# Designing a nanobody against a DUF2285 domain-containing protein

The target is a DUF2285 domain-containing protein from Sphingomonadaceae.

Target sequence: MPCTVFEVRRLAPEASVATRYDQQHFVTYARLLSAERAGADWREAASSILLCDVDRDPDGSRQCWESHLARAHWVVGA

Starting nanobody, numbered sequentially along the chain: QVQLQESGGGLVQAGGSLRLSCAASGQTRSVRFMGWFRQAPGKEREFVALINLGRGFSYYADSVQGRFTISRDNAETTVYLQMNSLKPEDTAVYYCAADDDFIDLIGLNPPYWGQGTQVTVSS

Predicted starting complex, target first:
Amino acid sequence: MPCTVFEVRRLAPEASVATRYDQQHFVTYARLLSAERAGADWREAASSILLCDVDRDPDGSRQCWESHLARAHWVVGA
Amino acid sequence: QVQLQESGGGLVQAGGSLRLSCAASGQTRSVRFMGWFRQAPGKEREFVALINLGRGFSYYADSVQGRFTISRDNAETTVYLQMNSLKPEDTAVYYCAADDDFIDLIGLNPPYWGQGTQVTVSS
Repeated sequence: MPCTVFEVRRLAPEASVATRYDQQHFVTYARLLSAERAGADWREAASSILLCDVDRDPDGSRQCWESHLARAHWVVGA
Repeated sequence: QVQLQESGGGLVQAGGSLRLSCAASGQTRSVRFMGWFRQAPGKEREFVALINLGRGFSYYADSVQGRFTISRDNAETTVYLQMNSLKPEDTAVYYCAADDDFIDLIGLNPPYWGQGTQVTVSS
């Protein structure tokens, strides 16, 4: 997999079909699911995987994490 | 406890097309993802494509985007790789892989592999 870093938006897509954003962030989704499986704290996942500044914007970081994690589950068919 | 059998490899001229198949058998009910990897002589195995067997989301390596298409048979645990506009650099042994957890599949180390099928693209 190419190790290209694409900009993470505040919210992941909610489309009923896979989007280009989803394809660009497939590795990001995999990392979020792996962190969830490992029981990682959402703050650590948001900061290290989604590059959120959790200390400066905890509410926005939480929203970013929730939307991307939900999208990750949708993409894998969970 | 999942067995994978690739077929459809062969010799093809540059610009041609080839369709690979991979049939999964055994405890396939938990297999959620299948994919293709390839290994050319003297090179490391590289990711080619994957598909989610439920939702049908597919993902491709940049080098094959637009030329290769992964698909599945809705009735069976079988996936296909349609390879169009083949180039000599596509020459490799192509391996099918399967995973019940997609985290391992995307180039890391899926638990189930086929034995491979040779694709040779001549100029």

All structures and effects described here are computed predictions, not measurements.

## Around target Phe26 and Val76

Round 1 gives the binder isoleucine in place of both Phe33 and Phe57, glutamate in place of Tyr59 and glycine in place of Asp101. Phe33 rests on target Val76, Phe57 on target Ala18, Phe26 and Val75, and Tyr59 on target Phe26; Asp101 forms a salt bridge with target Arg37. With these mutations, the parent (the best design so far) is predicted to remain the better binder. No reliable pose emerges, but losing three aromatic rings and a charge partner plausibly costs too much.

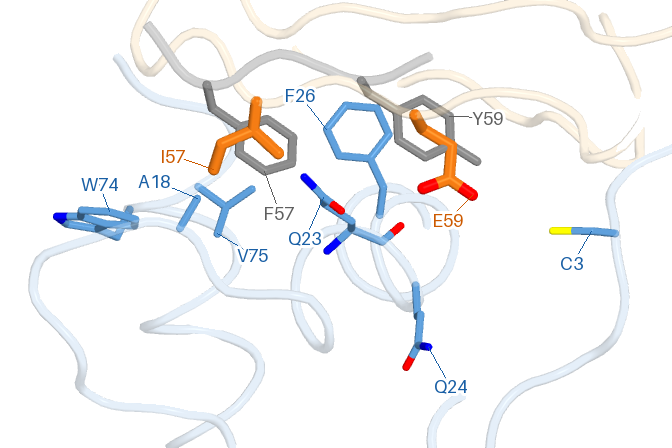
Isoleucine and glutamate in place of Phe57 and Tyr59 near target Ala18, Phe26 and Val75, with old side chains gray, new ones orange and target residues blue. Only one of the repeated predictions is pictured each time, with dashes for its possible hydrogen bonds; the description keeps to bonds found in a majority of the models.

Round 2 puts glutamate in place of Arg32 and Phe33, aspartate in place of Asn52 and valine in place of Ile106. Arg32 and Asn52 hydrogen-bond to the backbone of target Val76, while Ile106 touches target Phe26. The predicted verdict is reduced binding, and the pose is uncertain. Carboxylates cannot ordinarily donate hydrogen bonds, so they may suit backbone carbonyls poorly.

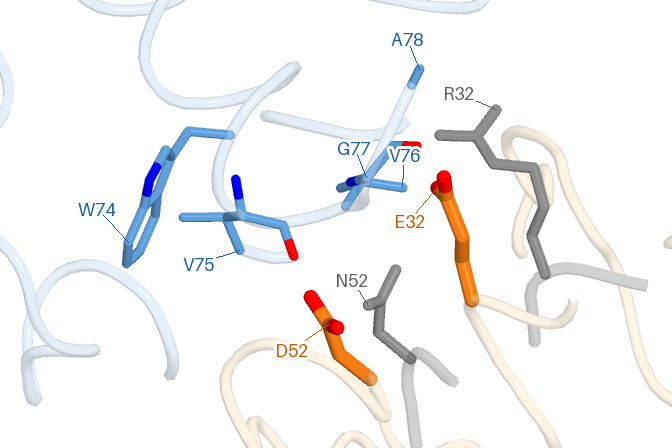
Aspartate and glutamate in place of Asn52 and Arg32, beside target Trp74 to Ala78.

Round 3 tries aspartate in place of Arg32, Arg55 and Tyr59, with leucine in place of Phe33. Arg55 lies against target Trp74 and hydrogen-bonds to its backbone; the others meet target Val76 or Phe26. Bearing these mutations, the binder is expected to bind less strongly. It cannot be placed reliably, though acidic groups again seem poor substitutes for donors and rings.

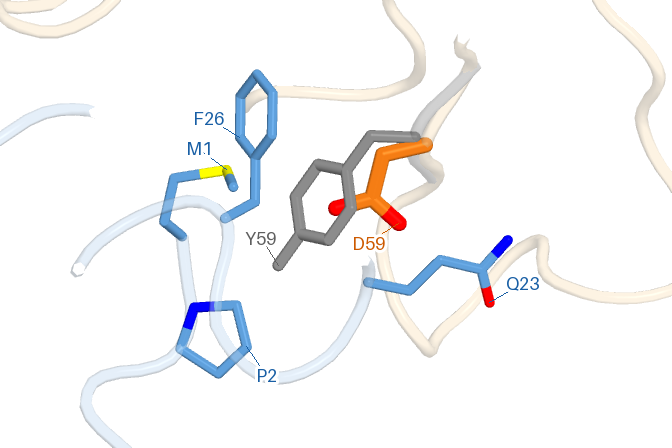
Aspartate in place of Tyr59 near target Gln23 and Phe26, overlaid on the parent's pose.

Round 4 uses lysine in place of Arg32, serine in place of Leu50, aspartate in place of Asn52 and valine in place of Ile106. Leu50 and Ile106 both touch target Phe26, and the other two bond to target Val76. Introducing these mutations lowers predicted binding. No dependable pose results; smaller side chains may leave the target's ring poorly covered.

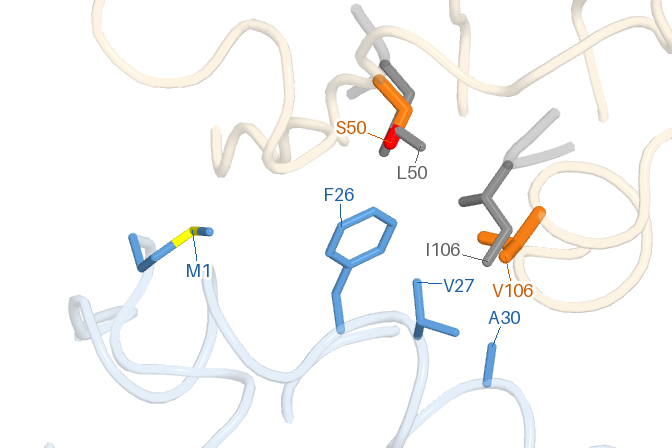
Valine and serine in place of Ile106 and Leu50, near target Phe26, Val27 and Ala30.

## The CDR2 and CDR3 loops

Round 5 places tyrosine in place of Arg55, Phe102 and Ile103, and leucine in place of Tyr59. Beyond the contacts of Arg55 and Tyr59 with target Trp74 and Phe26, this affects Phe102, nestled among target Phe26, Ala30, Leu33 and Val76, and Ile103, against target Leu33 and Ser34. If these mutations go ahead, the parent is predicted to stay in front. The pose is unresolved, but a hydroxyl at 102 could be awkward in such nonpolar surroundings.

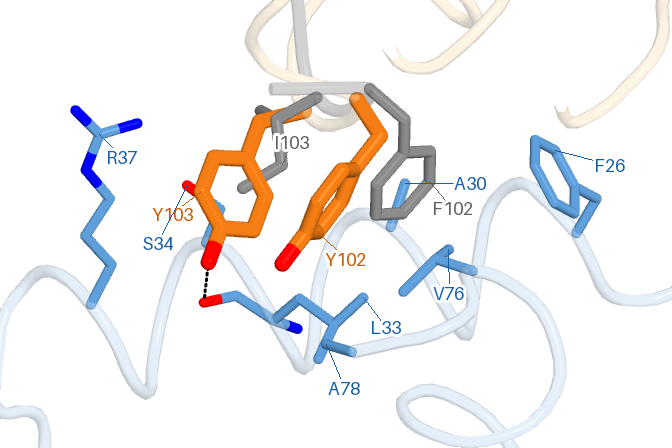
Tyrosine in place of Ile103 and Phe102, near target Ala30, Leu33 and Ser34.

Round 6 takes valine in place of Arg55, the partner of target Trp74, and tryptophan in place of Ile106, beside target Phe26. The computed verdict is roughly unchanged binding, and the parent stays. Without a trustworthy pose, this apparent tolerance is unexplained.

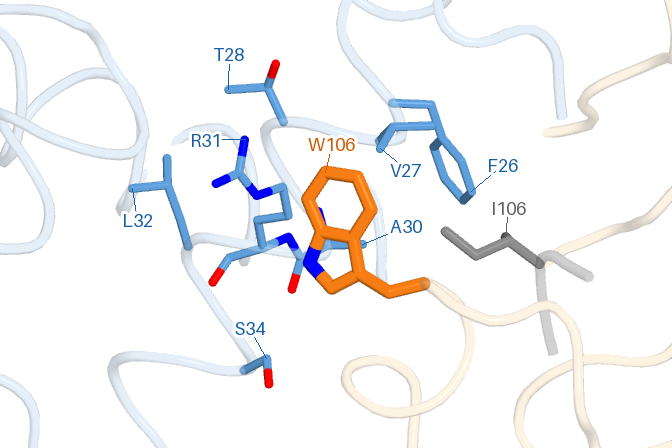
Tryptophan in place of Ile106 near target Phe26, Val27 and Ala30, overlaid on the parent's pose.

Round 7 has leucine in place of Phe33 and Phe102, tyrosine in place of Phe57 and arginine in place of Tyr59. Each original ring touches target Phe26, Val76 or both. So altered, the binder is predicted to bind less strongly. Its placement is uncertain, and the loss may reflect disturbing so much nonpolar contact at once.

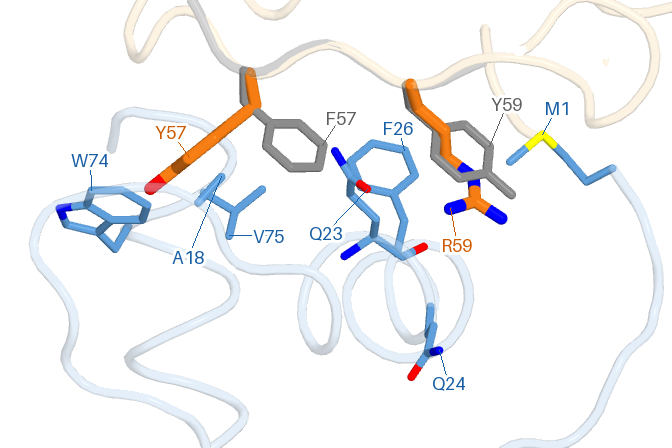
Tyrosine and arginine in place of Phe57 and Tyr59 near target Ala18, Gln23 and Phe26, overlaid on the parent's pose.

Round 8 sets glutamate in place of both Phe57, which spans target Ala18, Phe26 and Val75, and Asp101, the partner of target Arg37. Introducing the pair leaves predicted binding about intact, and the parent is retained. Glu57 keeps only target Ala18, and the salt bridge disappears. New contacts may compensate: binder Arg55 bonds to the backbone of target Val75, the backbone of binder Ser58 bonds to target Gln23, and binder Tyr59 reaches target Ala18.

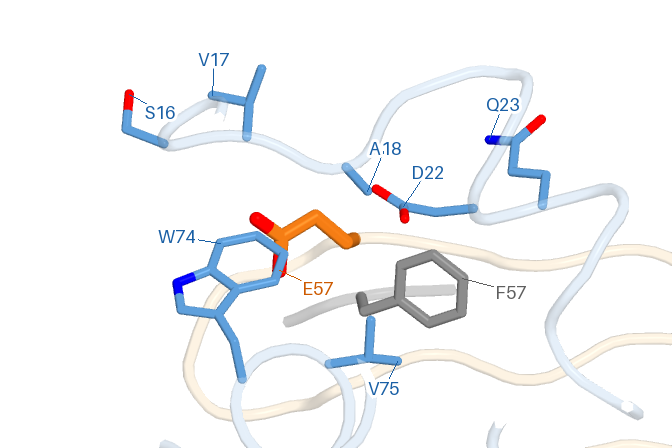
Glutamate in place of Phe57, near target Ala18, Asp22, Gln23 and Val75.

Round 9 brings isoleucine in place of Asn52, which bonds to the backbone of target Val76, and threonine in place of Ser58, which grazes target Gln23. With this pair, the parent is predicted to be outperformed, so the variant succeeds it. Ile52 gives up the hydrogen bond but fits against target Phe26, Val75 and Val76, while Thr58 still only grazes. Binder Arg55 also gains target Val75, and binder Ile103 gains target Arg37. Burying nonpolar surface at 52 is the likeliest benefit, though the mutations are not separated.

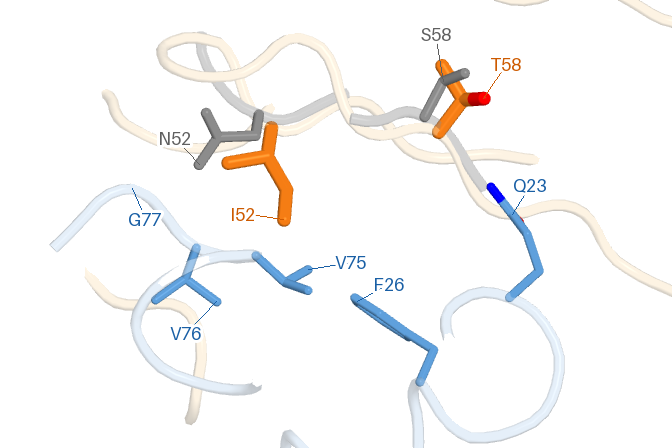
Isoleucine and threonine in place of Asn52 and Ser58, near target Gln23, Phe26, Val75 and Val76.

Round 10 tests lysine in place of Tyr59, against target Phe26, and tyrosine in place of Asp101, paired with target Arg37. The modelled verdict is reduced binding. No firm pose is found; the missing ring, the missing negative charge or both could be responsible.

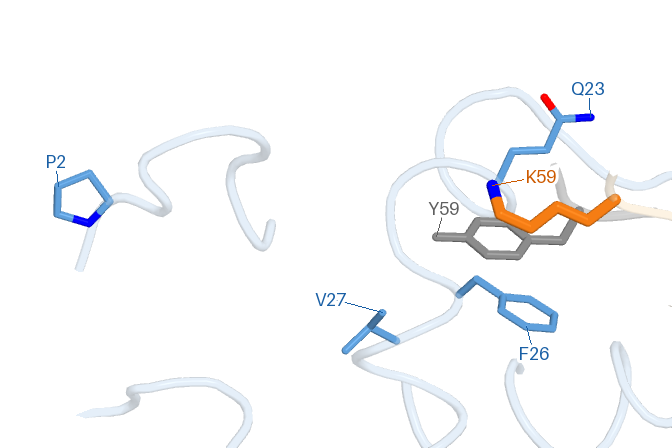
Lysine in place of Tyr59, near target Gln23, Phe26 and Val27.

## Along the helix bearing target Leu33 and Arg37

Round 11 combines tyrosine in place of Phe33, aspartate in place of Ile52, leucine in place of Ile103 and glutamate in place of Asn109. Phe33 and Ile52 share target Val76, Ile103 lines target Leu33, Ser34 and Arg37, and Asn109 has no lasting contact. Bearing these mutations, the binder is predicted to bind far less strongly. The pose is unreliable, but a charge at the nonpolar site of Ile52 is a natural suspect.

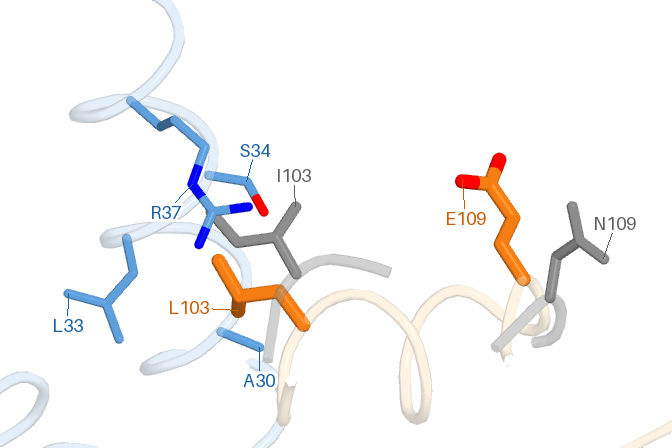
Leucine and glutamate in place of Ile103 and Asn109, with target Leu33, Ser34 and Arg37.

Round 12 introduces arginine in place of Gly54, asparagine in place of Gly56, leucine in place of Ile103 and alanine in place of Pro110. Only Ile103, along target Leu33, Ser34 and Arg37, holds steady contacts. These mutations raise predicted binding and enter the parent. Leu103 keeps the same neighbors, Asn56 and Ala110 make no stable contact, and binder Ile106 loses a contact with target Ala30. Binder Arg54 and Arg32 now both bond to the backbone of target Gly77, which may explain the gain.

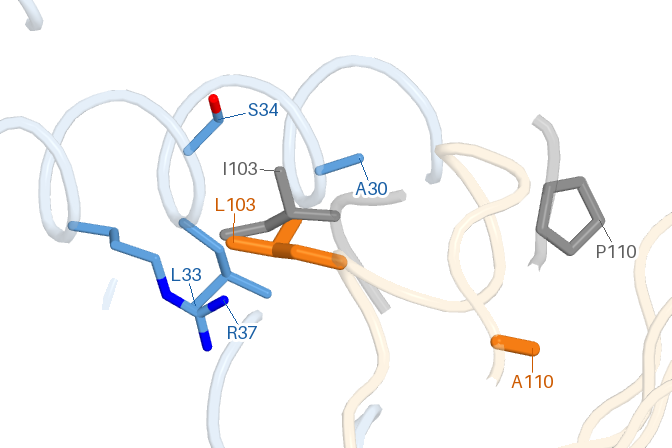
Leucine and alanine in place of Ile103 and Pro110, with target Ala30, Leu33, Ser34 and Arg37.

Round 13 puts aspartate in place of Tyr59, on target Phe26, and arginine in place of Asp101, opposite target Arg37. If these go ahead, the parent is expected to be much the better binder. No credible pose emerges. Like charges facing each other at 101 and an acid beside the target's ring are both plausible penalties.

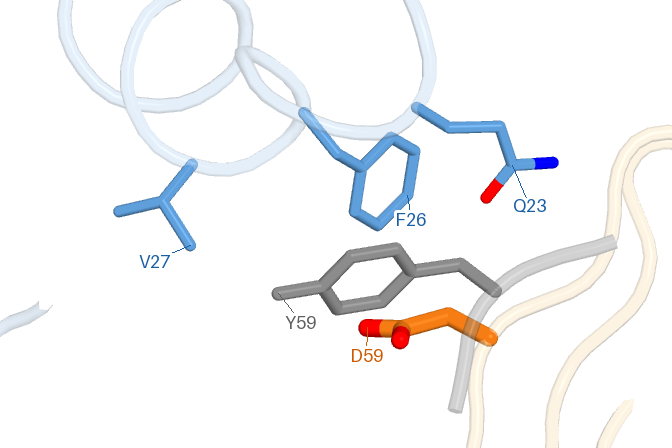
Aspartate in place of Tyr59, near target Gln23, Phe26 and Val27.

## Positions 33 and 102 and their neighbors

Round 14 tries tyrosine in place of Phe33, on target Val76, and isoleucine in place of Phe102, among target Phe26, Ala30, Leu33 and Val76. The predicted verdict is improved binding, and both are carried forward. Tyr33 keeps its contact and adds a hydrogen bond to the backbone of target Val76. Ile102 retains only target Phe26 and Val76, while binder Tyr59 gains target Val27. The new hydroxyl seems the likelier source of the benefit.

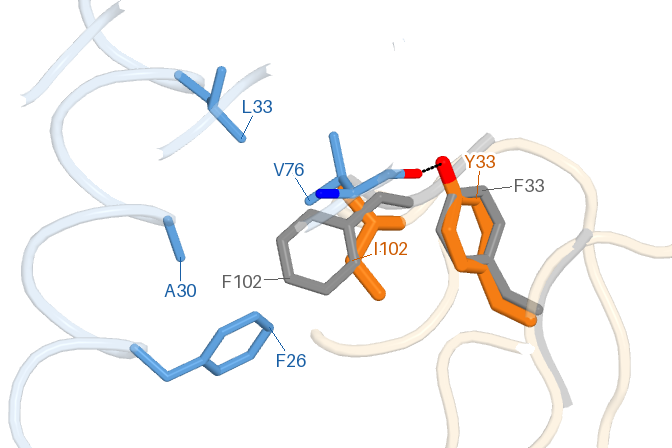
Isoleucine and tyrosine in place of Phe102 and Phe33, near target Phe26, Leu33 and Val76.

Round 15 uses asparagine in place of Tyr33, which covers and bonds to target Val76, and proline in place of Asp101, the partner of target Arg37. With these mutations, the binder is modelled as binding less strongly. Asn33 scarcely reaches its neighbor and Pro101 has no steady partner, losses that probably outweigh binder Ile106 regaining target Ala30.

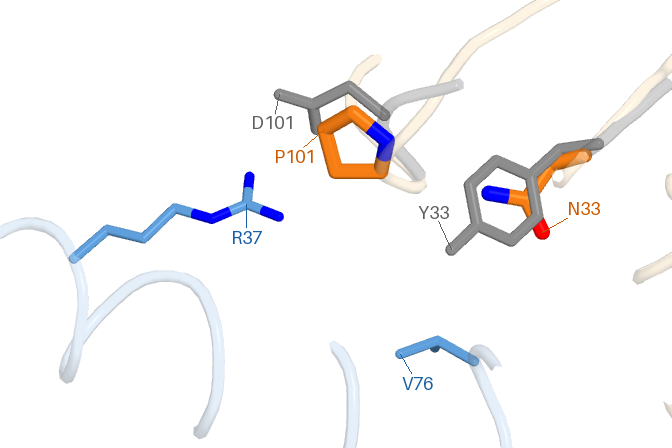
Asparagine and proline in place of Tyr33 and Asp101, with target Val76 and Arg37.

Round 16 has tyrosine in place of Arg32, bonded to the backbone of target Gly77, and valine in place of Ile102, touching target Phe26 and Val76. Introducing them lowers predicted binding. Tyr32 makes no lasting contact, and Val102 keeps only target Val76. Binder Ile106 picks up target Phe26, but binder Tyr59 loses target Val27. The lost bond and the emptier site at 102 may both matter.

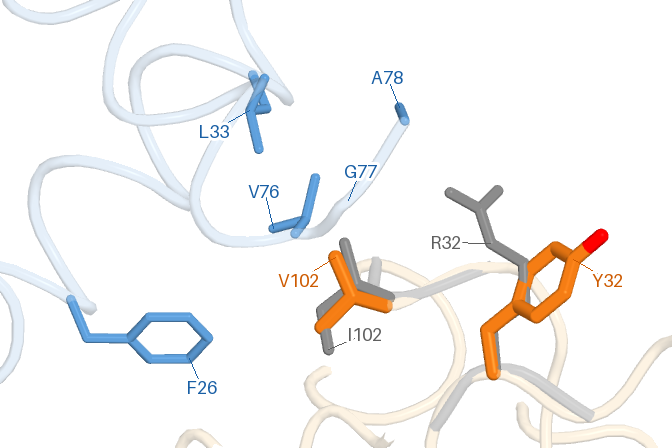
Valine and tyrosine in place of Ile102 and Arg32, near target Phe26, Val76 and Gly77.

Round 17 places phenylalanine in place of Ile102, against target Phe26 and Val76, and arginine in place of Asp104, which brushes target Arg37. The parent is predicted to be outperformed, and this variant replaces it. Phe102 recovers target Ala30 and Leu33, while Arg104 has no steady contact. Fuller packing is the probable reason, suggesting that round 14 gained despite its isoleucine, although no variant isolates this.

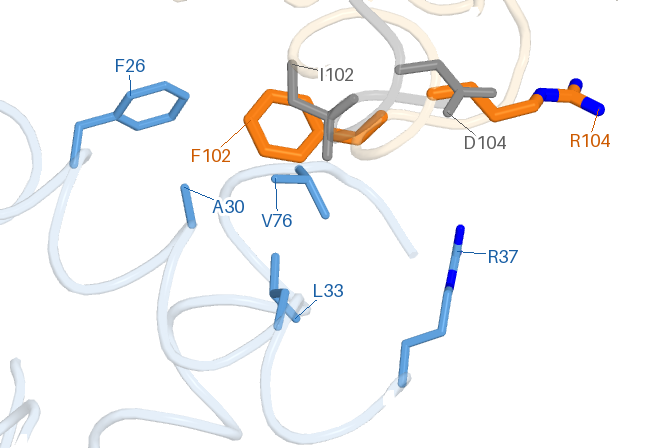
Phenylalanine and arginine in place of Ile102 and Asp104, near target Phe26, Ala30, Leu33 and Arg37.

Round 18 sets histidine in place of Phe102 and serine in place of Leu103, which together cover target Phe26, Ala30, Leu33, Ser34, Arg37 and Val76. The computed verdict is greatly reduced binding. His102 keeps only target Leu33 and Val76, and Ser103 only target Arg37, although binder Leu105 reaches target Phe26. Smaller, more polar side chains apparently leave the helix face poorly covered.

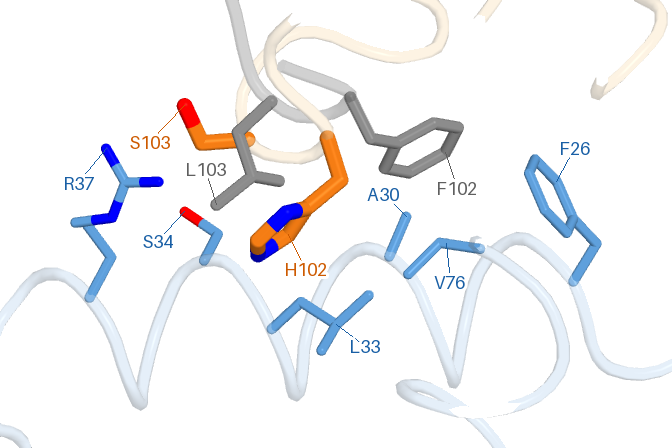
Histidine and serine in place of Phe102 and Leu103, near target Phe26, Leu33, Ser34 and Arg37.

## The interface as a whole

The best design comes from round 17 and is predicted to bind far better than the start, with a confidently modelled interface. It carries Tyr33, Ile52, Arg54, Asn56, Thr58, Leu103, Arg104 and Ala110.

Final sequence: QVQLQESGGGLVQAGGSLRLSCAASGQTRSVRYMGWFRQAPGKEREFVALIILRRNFTYYADSVQGRFTISRDNAETTVYLQMNSLKPEDTAVYYCAADDDFLRLIGLNAPYWGQGTQVTVSS

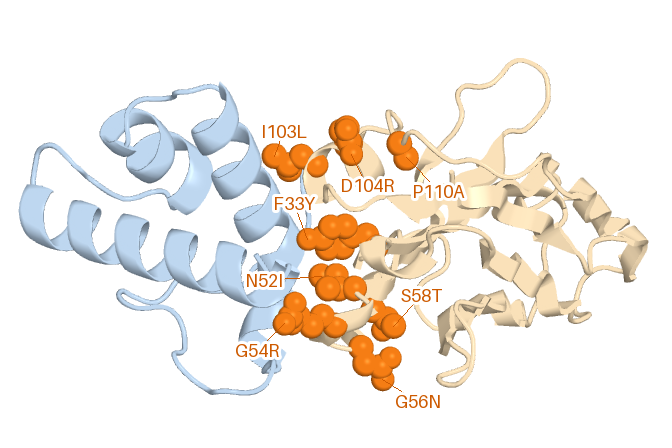
The final complex, with the target pale blue, the binder pale orange and side chains that differ from the start as orange spheres.

The predictions favor a hydrophobic center around target Phe26, Val75 and Val76. The binder supplies leucine at 50, isoleucine at 52 and aromatic rings at 57 and 59, with phenylalanine at 102 and leucine at 103 extending the cover to target Ala30, Leu33 and Ser34.

Around that center, they favor hydrogen-bond donors for the target's backbone: binder Arg32 for Gly77, Tyr33 for Val76 and Arg55 for Trp74. The backbone of binder Thr58 bonds to target Gln23, and binder Asp101 pairs with target Arg37. Positions 55, 57 and 101 show some latitude, since each changes in a variant that roughly matches its parent.

The predictions disfavor acids at binder positions 32, 33 and 52, replacing Tyr59, a positive charge at 101, and small or polar side chains at 102 and 103. Because every round combines mutations, each of these preferences remains an inference.